Scientist: The target is a DUF192 domain-containing protein from Rhodomicrobium: MIFNRASLTIETANGPVPLDVEIADTDSKREQGLMFRRSLAENQGMIFLFGREREITMWMKNTFIPLDMVFIGDDWRVVSIAQNAEPFSIDVISSRRPASRVLEIGAGQARKLGLKVGDRVSLKK

The starting nanobody is: QVQLQESGGGLVQAGGSLRLSCKASGISDIFDLMTWYRQAPGKERELVALITEGGRTKTVDSVKGRFTISRDNVQNTVYLEMNNLKPEDTAVYYCNAFRGGYIVLYWGQGTQVTVSS

Co-folded model of the target and the binder:
């Protein structure tokens, strides 16, 4: 399966943070996600795009890479962040608020990059 | 697309039992994870139990030993067998289903469970 790539920027209090992301914008791409991936670079991630704003839940099905999950609303602002999702966990991780997008990055990156609820995200294809 | 319908709730005395069902329709694929949640008045929605396609399960400590989750992959149905019910189990119960590692397909309308003392 081949994912399209894009440039994603997060406007943090410490300035803009650029990421090189893969886009999961179809049912099959979202179902696959980052499953079976062996590594993810610090400047890389995957953005999941959903059709409507609602509570999103995720789990670490077949996922080797520990992840941070950044939930993003229709207004392209961060609504919640779940940190340090463990490989292969069957725990369910909720956005807890309506969201329409999820950015998955390596565990610890949300803290390292200073990401906060309310930060604006932009995507340039 | 996919629809989830919860059933089997009702009014029961403490110590009693209920069996909840959740049928997924609108797709023939087996779901990778199926879950039960509950929400009591004035409280946040909480996970109660989950089951994977492969049969791995997890239940929260407050219902461990009393609730059992199971699934019928042919019928795309998940069950919650609730035994030794207590008044604190009173809530609206919701099911959910996952394909891949993402997304709640639905929050249904739920099914009310009321446990009287």

Colleague: However plausible, the structures and binding effects here are computed predictions, not measurements.

Scientist: Numbering each chain sequentially, would p.Leu33Met in the binder's CDR1 loop and p.Ile103Thr in CDR3 make the complex more or less stable?

Colleague: Much more stable, by prediction, so this becomes the current lead. Met33 keeps leucine's contact with target Trp59 and also reaches Ile90. Thr103 retains the backbone pairing with target Thr57 and adds a hydrogen bond to it. Either substitution could explain the gain.

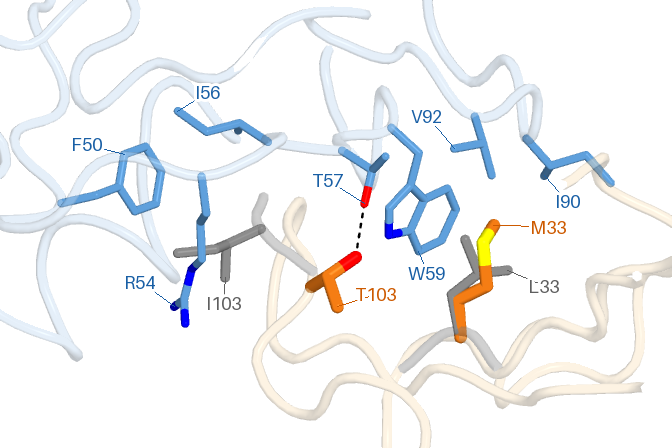
Substitutions p.Leu33Met and p.Ile103Thr near target Thr57, Trp59 and Ile90, with old side chains gray, new ones orange and target residues blue. The close-ups each come from a single predicted structure, whose polar contacts are dashed; the description keeps to bonds found in a majority of the models.

Scientist: With p.Phe98Thr and p.Tyr102Leu in CDR3, is binding tightened or loosened?

Colleague: Loosened, going by the prediction, so neither stays. Phe98 lies against target Thr57, Met58, Trp59 and Val92, whereas threonine only grazes Trp59. Leu102 keeps target Phe50 and Met58 but loses Arg30 and Glu31. Removing both rings probably sacrifices too much packing.

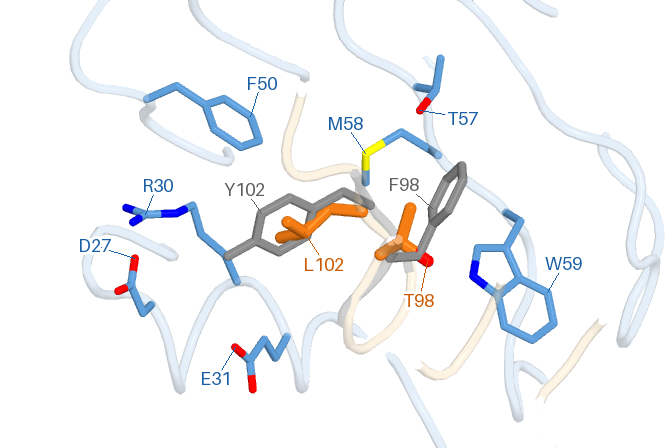
Substitutions p.Phe98Thr and p.Tyr102Leu with target Phe50, Met58 and Trp59.

Scientist: How's binding affected by p.Arg56Ser in CDR2, with p.Gly100Lys and p.Gly101Phe in CDR3?

Colleague: Very negatively, in the model, and no reliable pose emerges. In the current lead, Arg56 contacts target Phe88 and Ile90, and both glycines hydrogen-bond through their backbones to target Trp59. Bulky replacements might crowd that close approach.

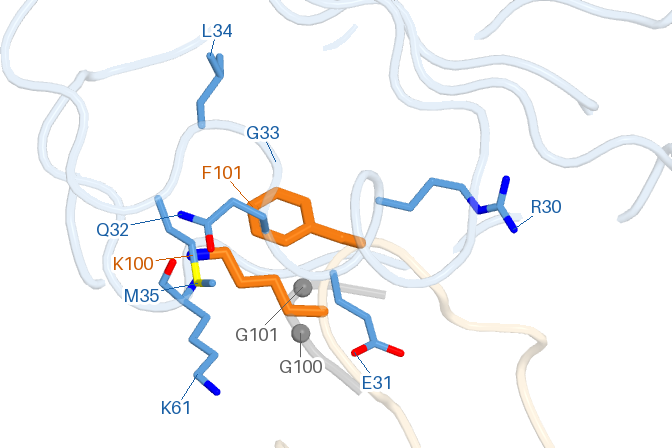
Substitutions p.Gly100Lys and p.Gly101Phe, overlaid on the earlier pose, with target Glu31 and Met35.

Scientist: Would p.Gly101Glu and p.Tyr106His in CDR3 make the complex more or less stable?

Colleague: Far less stable, as computed. Glu101 keeps the backbone bond to target Trp59 and adds hydrogen bonds to Leu34 and Thr63, but sits near target Glu104, which probably repels it. His106 also gives up tyrosine's contacts with target Arg54 and Glu55.

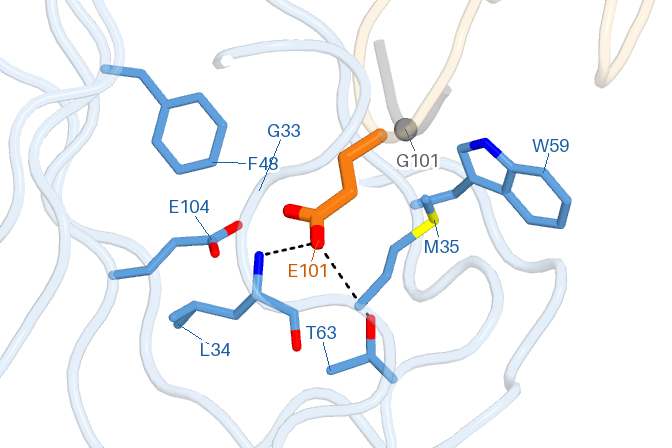
Substitution p.Gly101Glu with target Leu34, Trp59, Thr63 and Glu104.

Scientist: Do p.Thr57Asp in CDR2, plus p.Gly100Ser and p.Tyr106Pro, tighten or loosen binding?

Colleague: They're predicted to loosen it greatly, leaving no dependable pose. Binder Thr57 only brushes target Ile90, while Gly100 bonds to target Trp59 and Tyr106 to target Glu55. Losing glycine's flexibility or imposing proline's rigidity could distort CDR3.

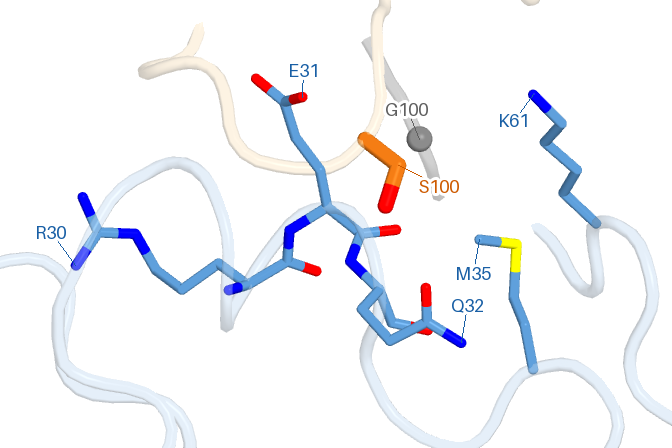
Substitution p.Gly100Ser, overlaid on the earlier pose, with target Glu31 and Lys61.

Scientist: How's binding affected by p.Leu50Phe in CDR2, with p.Arg99Thr and p.Tyr106Glu in CDR3?

Colleague: Very negatively, by prediction. The original residues rest against target Ile90, Glu31 and Arg54, respectively. Added bulk beside Ile90 or lost positive charge beside Glu31 might hurt, but the variant's placement is too uncertain to tell.

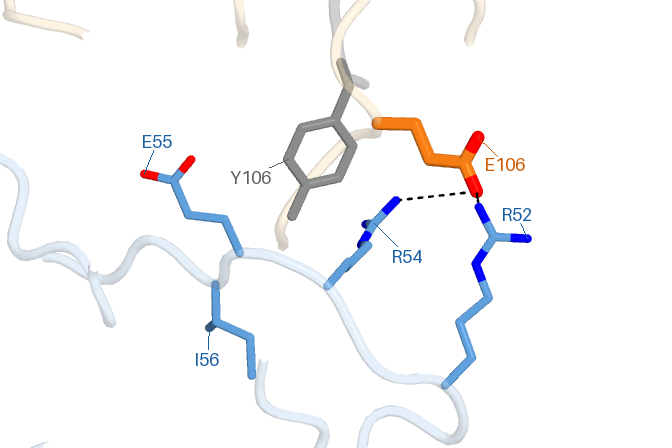
Substitution p.Tyr106Glu with target Arg54 and Glu55.

Scientist: If p.Gly54Asp went into CDR2, and p.Gly101Val and p.Leu105Pro into CDR3, would the complex be more or less stable?

Colleague: More stable, as modelled, and all three join the current lead. Val101 packs against the target's hydrophobic Met35 and Phe48 and adds a backbone bond to Glu31. Pro105 meets target Arg54, where leucine has no lasting contact. Binder position 54 makes no steady contact before or after.

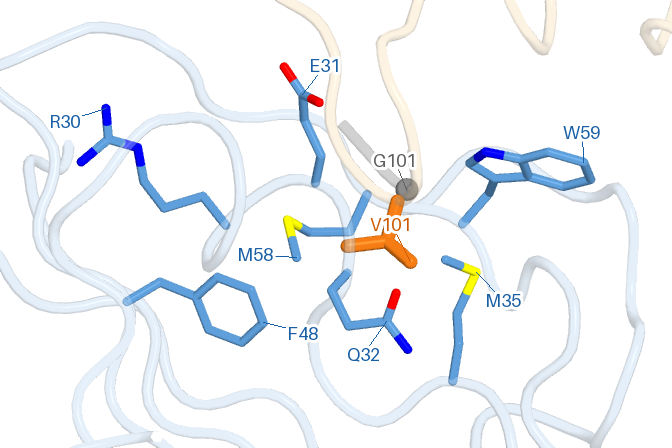
Substitution p.Gly101Val with target Glu31, Met35 and Phe48.

Scientist: With the reversal p.Val101Gly alone, is binding tightened or loosened?

Colleague: Seemingly neither, in the prediction, so valine stays. Glycine loses target Met35, Phe48 and Glu31 but keeps the Trp59 bond. Binder Tyr102 picks up target Phe48, perhaps compensating. Valine's extra contacts therefore don't by themselves explain the previous round.

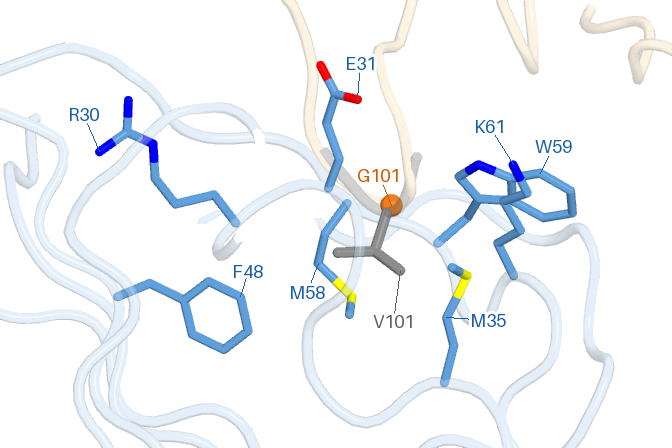
Substitution p.Val101Gly with target Met35, Phe48 and Trp59.

Scientist: How's binding affected by p.Lys58Trp in CDR2, with p.Tyr102Leu and p.Thr103Ser?

Colleague: It isn't, really, as computed, and none is kept. Trp58 trades a salt bridge with target Asp91 for a glancing touch on Ile90. Leu102 contacts target Arg30 and Phe50, and Ser103 hydrogen-bonds to target Thr57. Tolerance of Leu102 here points toward Phe98's removal as the trouble in round two, though the backgrounds differ.

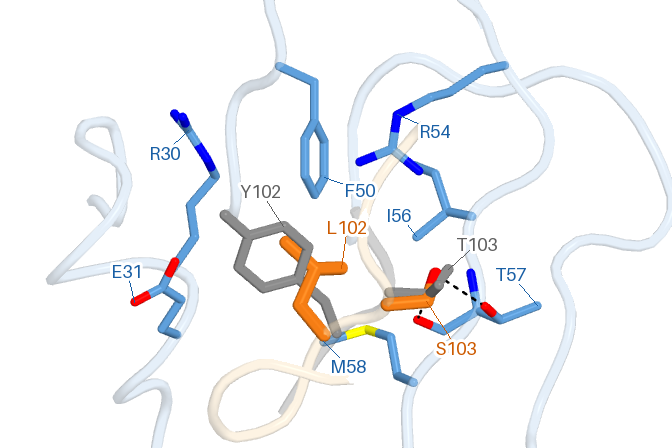
Substitutions p.Tyr102Leu and p.Thr103Ser with target Arg30, Phe50 and Thr57.

Scientist: Would p.Leu50Ile and p.Thr52Leu in CDR2, plus p.Phe98Tyr, leave the complex more or less stable?

Colleague: About equally stable, by prediction, so the current lead stands. Ile50 touches target Ile90 more lightly, while Leu52, like threonine, covers target Trp59 and Ile90. Tyr98 loses target Met58 but hydrogen-bonds to Thr57, and its ring preserves most of the packing.

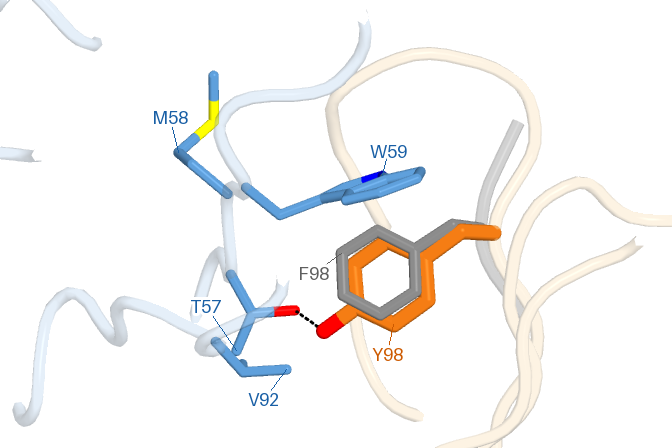
Substitution p.Phe98Tyr with target Thr57, Met58, Trp59 and Val92.

Scientist: With p.Leu50Tyr and p.Glu53Trp in CDR2, is binding tightened or loosened?

Colleague: Greatly loosened, by the look of the model, with no trustworthy pose. Leu50 sits against target Ile90, and Glu53 just skims target Trp59 and Lys61. Large rings may not fit there, which would agree with the round containing binder Phe50.

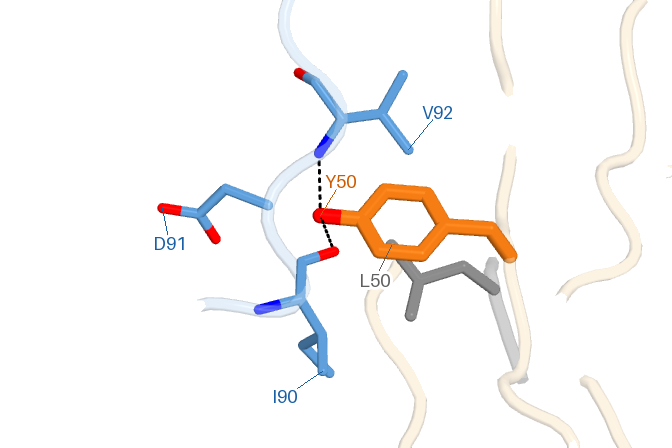
Substitution p.Leu50Tyr with target Ile90, Asp91 and Val92.

Scientist: How's binding affected by p.Thr103Glu alone?

Colleague: Positively, by prediction, and it enters the current lead. Glu103 keeps threonine's packing and backbone pairing with target Thr57, while the backbone bond to target Arg54 passes from binder position 103 to Pro105. Negative charge may suit the nearby arginine, but no salt bridge appears, so the contacts don't fully explain the gain.

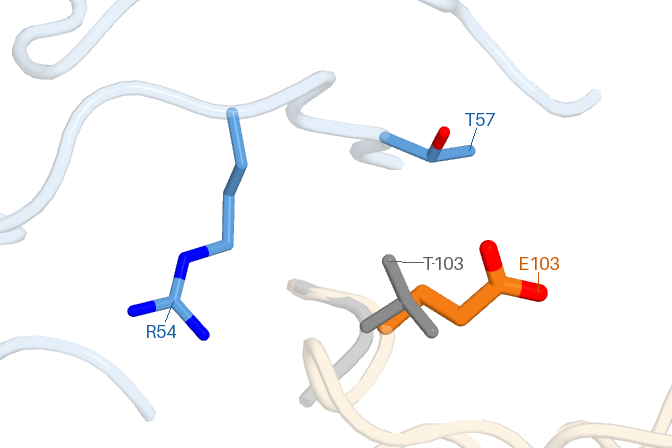
Substitution p.Thr103Glu with target Arg54 and Thr57.

Scientist: If p.Glu53Asp, p.Glu103Gln and p.Pro105Asp went into the binder, would the complex be more or less stable?

Colleague: Far less stable, as computed, without a convincing pose. Glu53 has no steady partner, so suspicion falls on CDR3. Glutamine removes the charge at 103, and aspartate replaces the rigid proline lying against target Arg54.

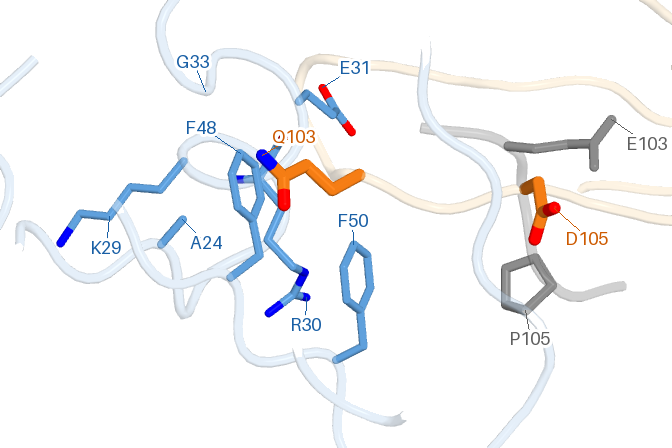
Substitutions p.Glu103Gln and p.Pro105Asp, overlaid on the earlier pose, with target Arg30, Glu31 and Phe50.

Scientist: Do p.Asp32Val in CDR1, plus p.Phe98Tyr and p.Gly100Tyr, tighten or loosen binding?

Colleague: They're expected to loosen it sharply. Val32 touches target Trp59 but forfeits the salt bridge to Lys61. Tyr100 meets target Asp27 and Glu31 instead of bonding to Trp59, and Tyr98 retains only target Val92. Since Tyr98 is tolerated in round ten, the other two seem likelier causes.

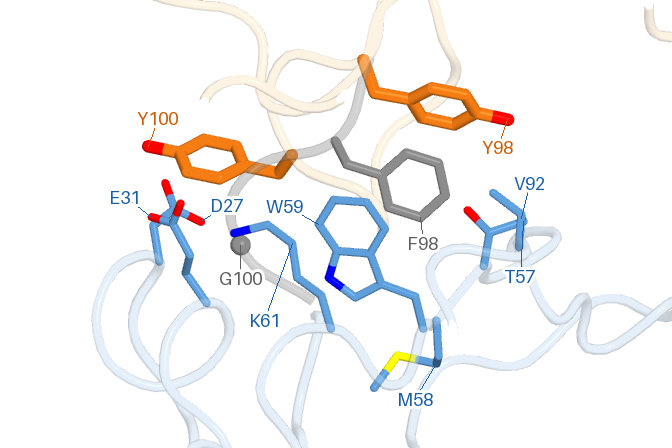
Substitutions p.Phe98Tyr and p.Gly100Tyr with target Asp27, Glu31, Trp59 and Val92.

Scientist: How's binding affected by p.Asp32His and p.Val101Ile?

Colleague: Very negatively, in the prediction, and the pose is unresolved. Histidine removes the negative charge paired with target Lys61, while isoleucine may overfill the space beside target Met35 and Phe48. Their effects can't be separated.

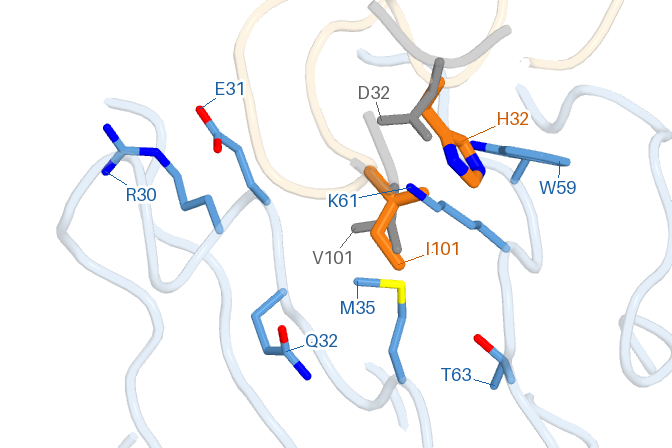
Substitutions p.Asp32His and p.Val101Ile, overlaid on the earlier pose, with target Met35, Trp59 and Lys61.

Scientist: Which design comes out best overall?

Colleague: The one carrying p.Leu33Met, p.Gly54Asp, p.Gly101Val, p.Ile103Glu and p.Leu105Pro, predicted to bind far better than the start: QVQLQESGGGLVQAGGSLRLSCKASGISDIFDMMTWYRQAPGKERELVALITEDGRTKTVDSVKGRFTISRDNVQNTVYLEMNNLKPEDTAVYYCNAFRGVYEVPYWGQGTQVTVSS

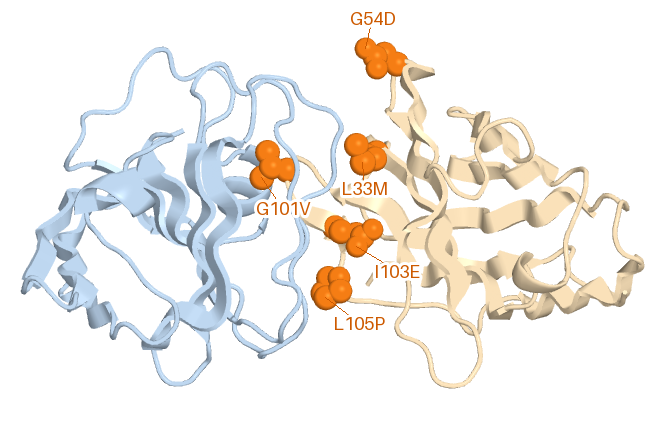
The whole final complex, target pale blue and binder pale orange, with side chains that differ from the start as orange spheres.

Scientist: What does this target want from a binder?

Colleague: The predictions favor a CDR3 backbone bonded to target Thr57 and Trp59, with an aromatic ring at binder position 98, glycine at 100, valine or glycine at 101, glutamate at 103 and proline at 105. They also favor moderately sized side chains at 33, 50 and 52 against the target's Trp59 and Ile90 patch, with Asp32 facing target Lys61 and Arg99 facing target Glu31. Only Glu103's benefit is isolated, so the other preferences are inferred. On the same basis, avoid large rings at binder position 50, bulk at 100, negative charge at 101, and removing Asp32 or Tyr106.